The binder, an antibody Fv, covers a largely helical surface of a bacterial ANTAR domain-containing protein, where leucines, isoleucines and aromatic rings lie among charged side chains.

Target: MEIPERRGQAKQEDGDRKPHLTETEDENKRIRRLQIMMNMVTSVLSQEDMSLEEAMELVANAKRAALAMFPDKELAYDLIYKPRLQRLLRERFRLQ

Starting design: VH: QITLKESGPTLVKPTQTLTLTCTFSGFSFSTKGVAMSWIRQPPGKALEWLASIFYNDEELYNPSLKSRLTVTKDTSKNQVVLTMTNMDPVDTATYYCARINSDDFDYWGQGTLVTVSS VL: DIQMTQSPSSLSTSVGDRVTITCRASQDIGYDLAWYQQKPGKAPKLLIYDASRLNSGVASRFSGSGSGTDFTFTISSLQPEDVATYFCQQLNITSWTFGQGTKLEIK

The predicted pose of the binder on its target:
Amino acid sequence: MEIPERRGQAKQEDGDRKPHLTETEDENKRIRRLQIMMNMVTSVLSQEDMSLEEAMELVANAKRAALAMFPDKELAYDLIYKPRLQRLLRERFRLQ
Amino acid sequence: QITLKESGPTLVKPTQTLTLTCTFSGFSFSTKGVAMSWIRQPPGKALEWLASIFYNDEELYNPSLKSRLTVTKDTSKNQVVLTMTNMDPVDTATYYCARINSDDFDYWGQGTLVTVSS
Amino acid sequence: DIQMTQSPSSLSTSVGDRVTITCRASQDIGYDLAWYQQKPGKAPKLLIYDASRLNSGVASRFSGSGSGTDFTFTISSLQPEDVATYFCQQLNITSWTFGQGTKLEIK
């Protein structure tokens, strides 16, 4: 099972018919979306039958998607989320 | 071995700018995956994260205070400096510097109490 | 911003008792939660990271559990040296937030 690709998050309908979001409201929505993605990645890494190569690609894709939402936050991502995903990989595939 | 120590004024008047220095030893700030942070704690209240600075000078600020905060580093002196403008009595707190390694604050300074009062 | 709410705000119990403190996030934070111990006049000390992982050198009577919005910190058998205030803390990519704390005393 592959992780669904998320595209067009800000659909035309949502943005066109509602008051414009402030930067804070937009950021809060992106934070929630990032968390949903991280929950999904964690679940897939823990439960799906996959190779180490497939798992590493999933982790790389998760980072790319996160940085698409937060392009200036690579070091924060590497501080907060990367260690957790690396622990998950090590535990799943019995790496050192 | 790793130590952090806050220094700066203990008494500041309303509207003044606070400058605090964190001096550290026992590690190099060029180490990847490390950031230095400022956290405060008003007497009897919760801890509040203020700002962080990474080895490559990237900065992260508490959004509610961002307009009042600047964090910088001086790697030649092993120091990180916090500047906070327009101080008010509600800003009275113990100010800590702390190191983040991976995703948690693993070393903290002893803290310095800053009182904002006329 | 994510709000962290701890319960109870204070707790008085006996040596040897089981202690349970809860922390609730205003939105799903996955496992991005840490627990700290702070004694009067001292800086906080990290006890638990990633919701349930014990930090190096921390006594095994301390534990954490939970995910999403509801988290629990437990001391299996309270010792006299555990008198302190305990805080939860979340991190996300833009900001870091602490709970208001739970003061633990021995009666």
């Amino acid at each position: 099972m592959e992780i669904p690709e998320r595209r067009g998050q800000a659909k035309q309908e949502d943005g066109d018919r509602k008051p414009h979001l402030t930067e804070t409201e937009d950021e809060n929505k992106r934070i929630r979306r990032l968390q949903i993605m991280m929950n999904m990645v964690t679940s897939v890494l823990s439960q799906e039958d996959m190779s180490l190569e497939e798992a590493m690609e999933l982790v790389a894709n998760a980072k790319r998607a996160a940085l698409a939402m937060f392009p200036d936050k690579e070091l924060a991502y590497d501080l907060i989320y990367k260690p957790r995903l690396q622990r998950l990989l090590r535990e799943r595939f019995r790496l050192q | 071995q790793i130590t952090l120590k806050e220094s700066g004024p203990t008494l500041v008047k309303p509207t003044q700018t606070l400058t605090l220095t964190c001096t550290f030893s026992g590690f190099s700030f060029s180490t990847k995956g490390v950031a230095m942070s400022w956290i405060r704690q008003p007497p009897g209240k919760a801890l509040e994260w203020l700002a962080s600075i990474f080895y490559n000078d990237e900065e992260l600020y508490n959004p509610s205070l961002k307009s009042r905060l600047t964090v910088t580093k001086d790697t030649s002196k092993n120091q990180v400096v916090l500047t906070m403008t327009n101080m008010d009595p509600v800003d009275t707190a113990t100010y800590y510097c702390a190191r983040i390694n991976s995703d948690d604050f693993d070393y903290w300074g002893q803290g310095t109490l800053v009182t904002v009062s006329s | 911003d994510i709000q962290m709410t701890q319960s109870p705000s204070s707790l008085s119990t006996s040596v040897g008792d089981r202690v349970t403190i809860t922390c609730r996030a205003s939105q799903d934070i996955g496992y991005d939660l840490a627990w700290y111990q702070q004694k009067p006049g001292k800086a906080p000390k990290l006890l638990i990271y990633d919701a349930s992982r014990l930090n190096s050198g921390v006594a095994s009577r301390f534990s954490g559990s939970g995910s999403g919005t509801d988290f629990t910190f437990t001391i299996s058998s309270l010792q006299p040296e555990d008198v302190a205030t305990y805080f939860c803390q979340q991190l996300n990519i833009t900001s870091w937030t602490f709970g208001q704390g739970t003061k633990l005393e021995i009666k």

HC and LC mark the binder's heavy and light chains, each numbered sequentially, and residues without a prefix belong to the target. All structures and outcomes here come from computation, not from measurement.

## Mutant 1

What does LC N92R/I93R, in CDR-L3, do to the starting design?

Prediction: Predicted affinity falls sharply. LC N92 originally touches I31, while LC I93 nestles among L34, F70, K73, Y77 and Y81. The mutant cannot be placed reliably, but two long cations probably suit this mostly nonpolar patch poorly.

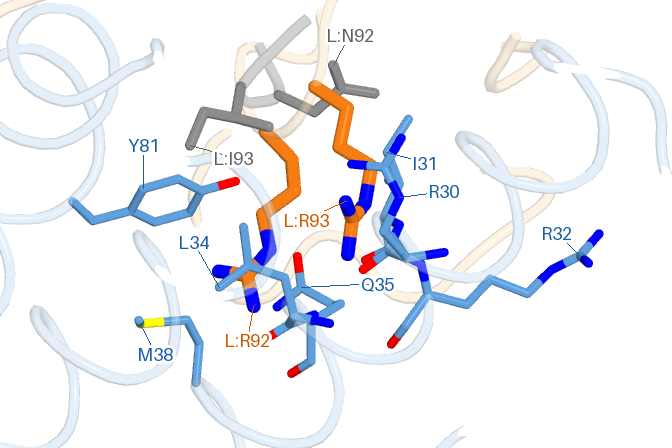
LC N92R/I93R overlaid on the earlier pose near I31, L34 and Y81, with old side chains gray, new ones orange and target residues blue. These views use one predicted model apiece and draw its polar contacts as dashes; only those that persist from model to model count as bonds in the text.

## Mutant 2

How does LC T94K/W96V, in the same loop, compare?

Prediction: It scores far below the start. LC T94 lies against E27, I31 and F70, and LC W96 covers L79 and I80. The new contacts are uncertain. Lysine may crowd its site, and valine may leave a gap.

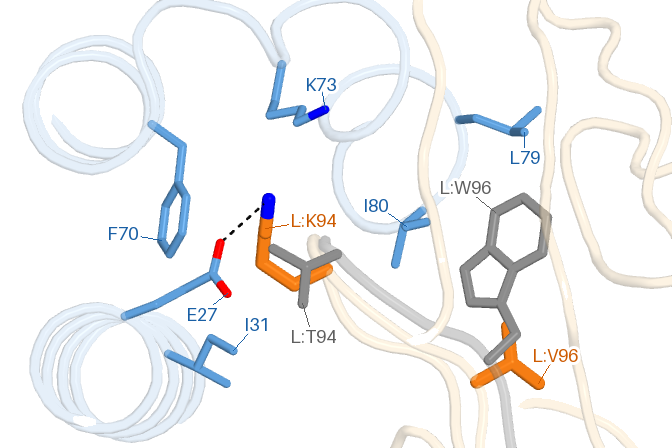
LC T94K/W96V with E27, I31, F70, L79 and I80.

## Mutant 3

What follows from LC D50F/L91Y, in CDR-L2 and CDR-L3?

Prediction: Predicted binding is greatly reduced. LC D50 forms salt bridges with R84 and R87, and LC L91 grazes I80. No dependable pose emerges. Phenylalanine cannot keep those bridges, though the bulkier tyrosine may also contribute.

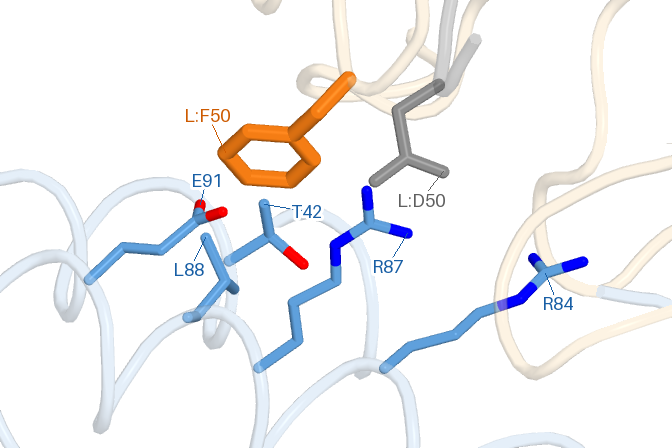
LC D50F with R84, R87 and E91.

## Mutant 4

How does HC F54L/LC Y49M, in CDR-H2 and the light framework, fare?

Prediction: The calculation strongly disfavors it. HC F54 rests on L75 and L79, and LC Y49 on R87. Both lose their flat rings, which may loosen the packing, but the mutant's modelled placement is too uncertain to tell.

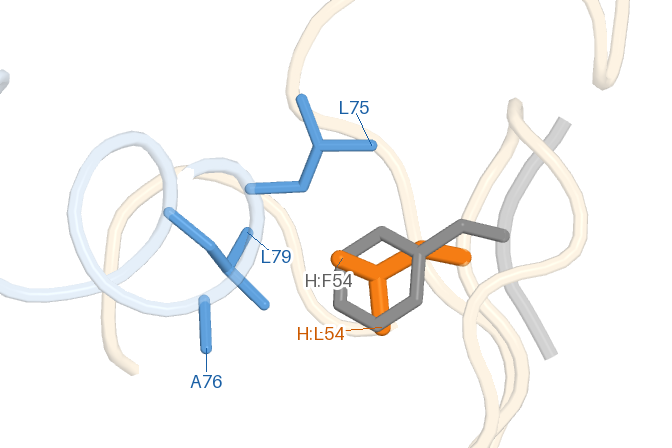
HC F54L with L75, A76 and L79.

## Mutant 5

What is expected of HC Y55F/LC T94S, in CDR-H2 and CDR-L3?

Prediction: Predicted affinity decreases steeply. HC Y55, which contacts L75, loses only a hydroxyl. LC T94 loses a methyl beside E27, I31 and F70. With no trustworthy new pose, the contacts do not explain so large an effect.

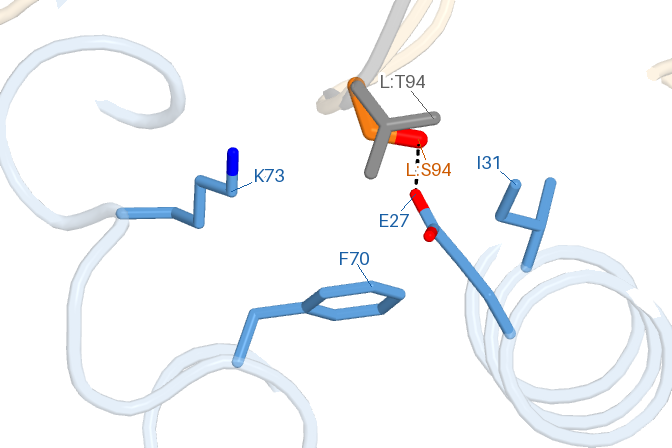
LC T94S with E27, I31 and F70.

## Mutant 6

Where does HC S102N/LC Y49F, in CDR-H3 and the light framework, rank?

Prediction: It scores far below the start. HC S102 only brushes L79 and P83, and phenylalanine keeps the ring that LC Y49 lays against R87. The mutant's position is unresolved, and the cause is unclear.

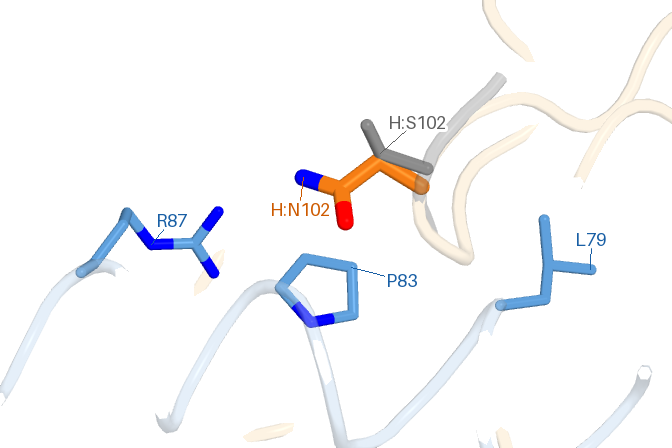
HC S102N overlaid on the earlier pose near L79, P83 and R87.

## Mutant 7

What happens with HC F54Y/E58M, both in CDR-H2?

Prediction: Predicted binding is much reduced. Both original residues touch L75, and HC F54 also meets L79. No reliable complex is found. A hydroxyl among leucines could be costly, as could the loss of a carboxylate.

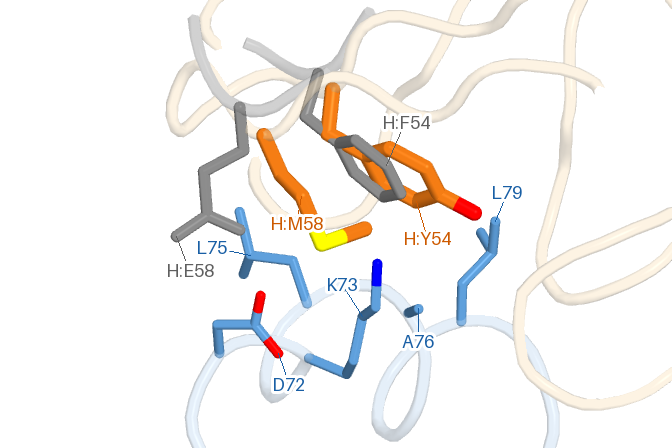
HC F54Y/E58M overlaid on the earlier pose near K73, L75, A76 and L79.

## Mutant 8

What does LC Y31I, in CDR-L1, do?

Prediction: Predicted affinity rises, and this mutant becomes the current lead. The tyrosine has no steady partner on the target, whereas isoleucine lies against R84. Its compact, branched side chain plausibly fits the hydrocarbon stem of the arginine.

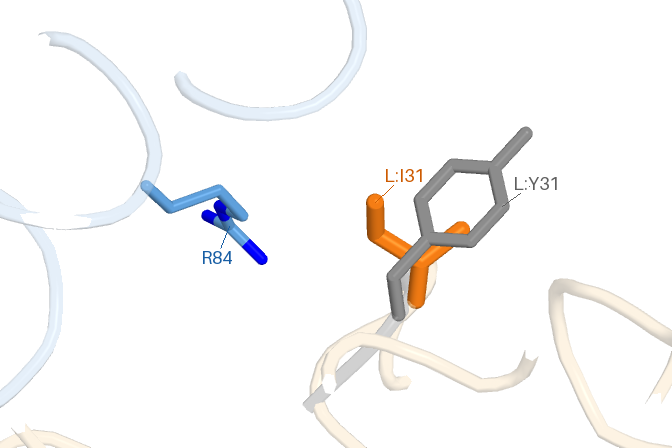
LC Y31I with R84.

## Mutant 9

How does the current lead respond to LC D32L/I93P, in CDR-L1 and CDR-L3?

Prediction: Predicted affinity falls a long way. In the lead, LC D32 pairs with R84, and LC I93 fills its pocket while its backbone hydrogen-bonds to Y81. The new arrangement is uncertain. Leucine gives up the salt bridge, and proline may distort the loop and underfill the pocket.

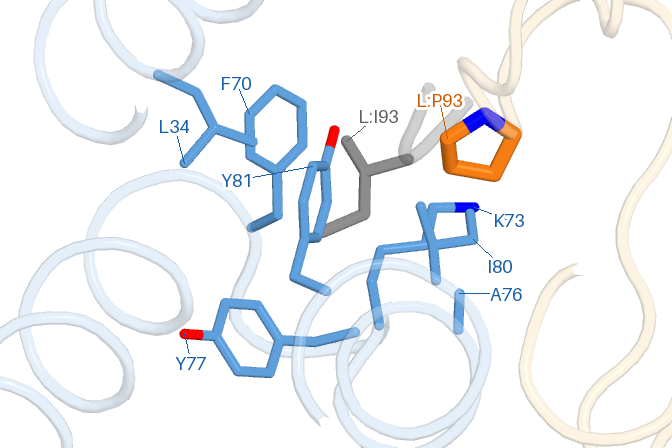
LC I93P overlaid on the earlier pose near L34, F70, Y77 and Y81.

## Mutant 10

What comes of HC G33I/LC D50Y, in CDR-H1 and CDR-L2?

Prediction: It is heavily disfavored by the calculation. HC G33 just reaches L79, while LC D50 touches R84 and forms a salt bridge with R87. The mutant has no dependable placement. Crowding at the glycine site and loss of the charge are both plausible causes.

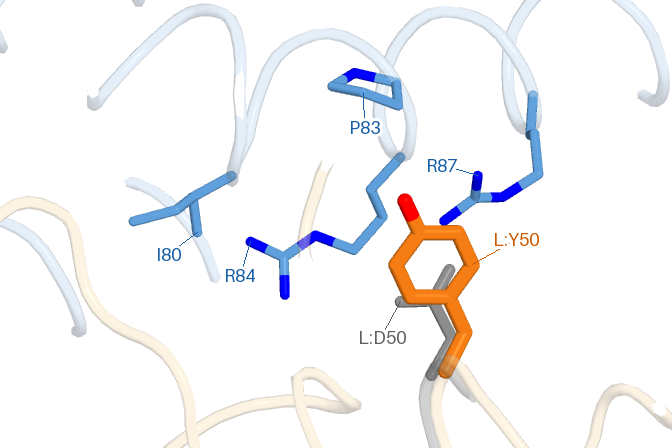
LC D50Y overlaid on the earlier pose near R84 and R87.

## Mutant 11

How does LC N92W/T94K, in CDR-L3, score?

Prediction: It scores far below the current lead. LC N92 lightly touches I31, I80 and Y81, and LC T94 sits against E27, I31 and F70. Either larger replacement may lack room, although no reliable pose shows this.

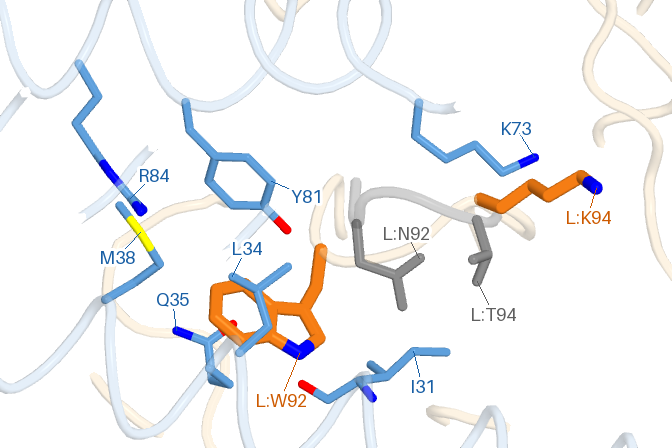
LC N92W/T94K overlaid on the earlier pose near I31, L34, K73 and Y81.

## Mutant 12

What is the effect of LC G30T/R53K, in CDR-L1 and CDR-L2?

Prediction: Predicted binding is sharply reduced. LC G30 skims Q35 and N39, and LC R53 pairs with E91 while lying near the like-charged R87. The new contacts cannot be established. Lysine keeps the charge with a shorter reach, and threonine restricts the backbone, but the cause remains open.

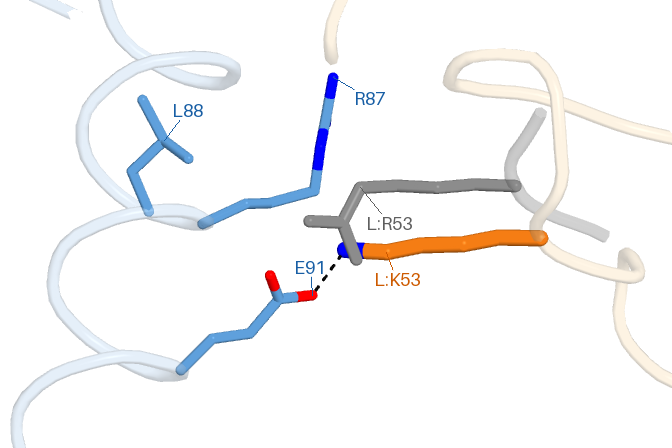
LC R53K with R87, L88 and E91.

## Mutant 13

What about HC N56V, in CDR-H2?

Prediction: Predicted affinity decreases greatly. HC N56 lies against L75, and the valine mutant cannot be positioned with confidence. A leucine neighbor ought to suit valine, so the asparagine's shape or polarity may instead be supporting the loop.

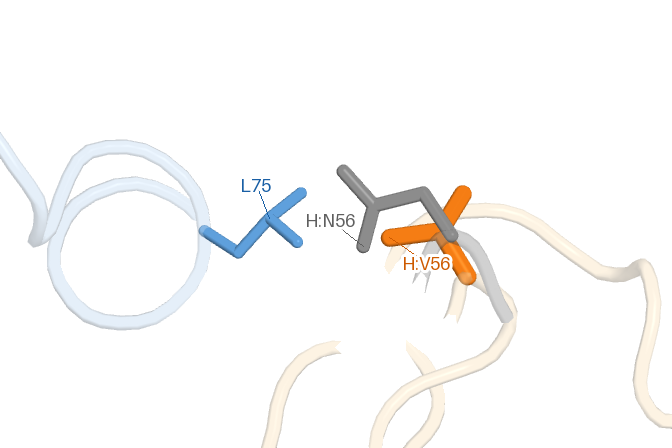
HC N56V with L75.

## Mutant 14

How does HC N101S/LC Y49T, in CDR-H3 and the light framework, compare?

Prediction: Predicted binding is improved, and both changes join LC Y31I in the current lead. Serine, like the asparagine before it, only grazes L79. Threonine gives up the faint contact of LC Y49 with R87, and the bridge from LC R53 to E91 disappears. These contacts do not explain the gain, and neither change can be credited alone.

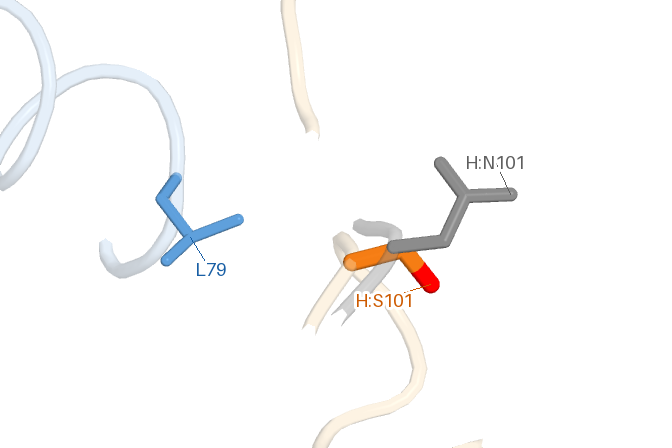
HC N101S with L79.

## Mutant 15

What results from HC K32G/LC D32L, in CDR-H1 and CDR-L1?

Prediction: Predicted affinity increases, and both changes are kept. HC position 32 has no steady target contact before or after. LC L32 trades the salt bridge with R84 for packing against I80, Y81 and R84. That arginine loses its contact with LC I31 but gains a salt bridge with HC D104, a backbone hydrogen bond with HC S102 and packing against LC D50.

Leucine may therefore cover nonpolar surface while other residues satisfy the charge, though the glycine could contribute too. LC D32L also appears in mutant 9, which suggests that proline is the liability there.

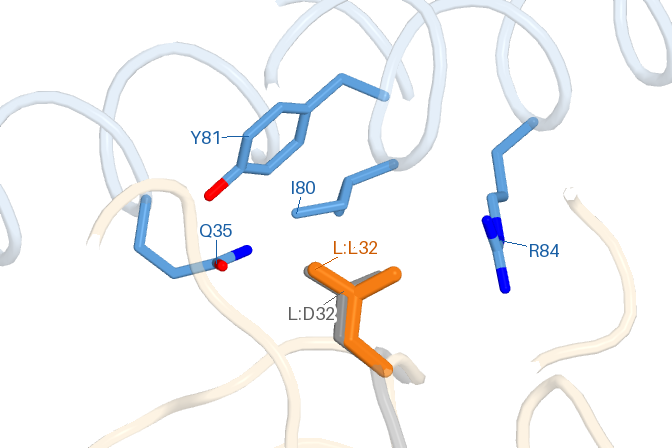
LC D32L with Q35, I80, Y81 and R84.

## What the target wants

The best design is mutant 15, carrying HC K32G/N101S and LC Y31I/D32L/Y49T. It scores far above the start, and its interface is modelled with confidence.

Final design: VH: QITLKESGPTLVKPTQTLTLTCTFSGFSFSTGGVAMSWIRQPPGKALEWLASIFYNDEELYNPSLKSRLTVTKDTSKNQVVLTMTNMDPVDTATYYCARISSDDFDYWGQGTLVTVSS VL: DIQMTQSPSSLSTSVGDRVTITCRASQDIGILLAWYQQKPGKAPKLLITDASRLNSGVASRFSGSGSGTDFTFTISSLQPEDVATYFCQQLNITSWTFGQGTKLEIK

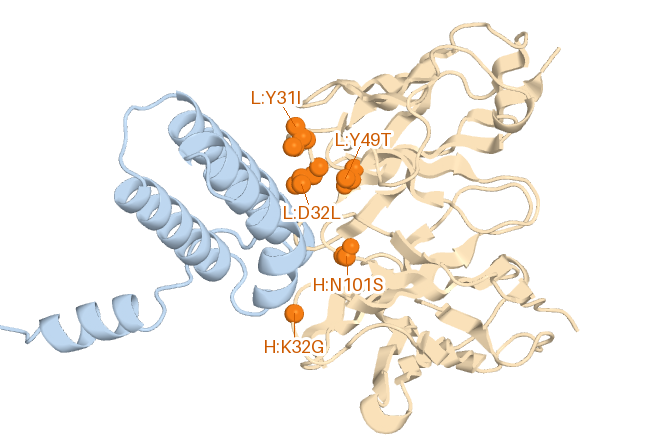
The final complex, with the target pale blue, the binder pale orange and side chains that differ from the start as orange spheres.

The predictions favor close nonpolar packing across the site. LC I93 occupies the pocket lined by L34, F70, Y77 and Y81, with the small, branched LC T94 alongside. The rings of HC F54 and LC W96 together cover L75, L79 and I80, and LC L32 extends the cover over I80 and Y81.

They also favor acidic partners for the target's arginines, with LC D50 facing R84 and R87 and HC D104 facing R84. Elsewhere, HC E58 hydrogen-bonds to the backbone of L75 and A76, LC D28 hydrogen-bonds to N39, and asparagine is preferred to valine at HC position 56.

The calculation disfavors mutants that put positive charge, extra bulk or proline into CDR-L3, replace LC D50 with an aromatic residue, or alter the CDR-H2 residues around L75. Most of this evidence comes from paired changes, so individual blame is tentative. The favored mutants leave all of those positions intact and change residues around them.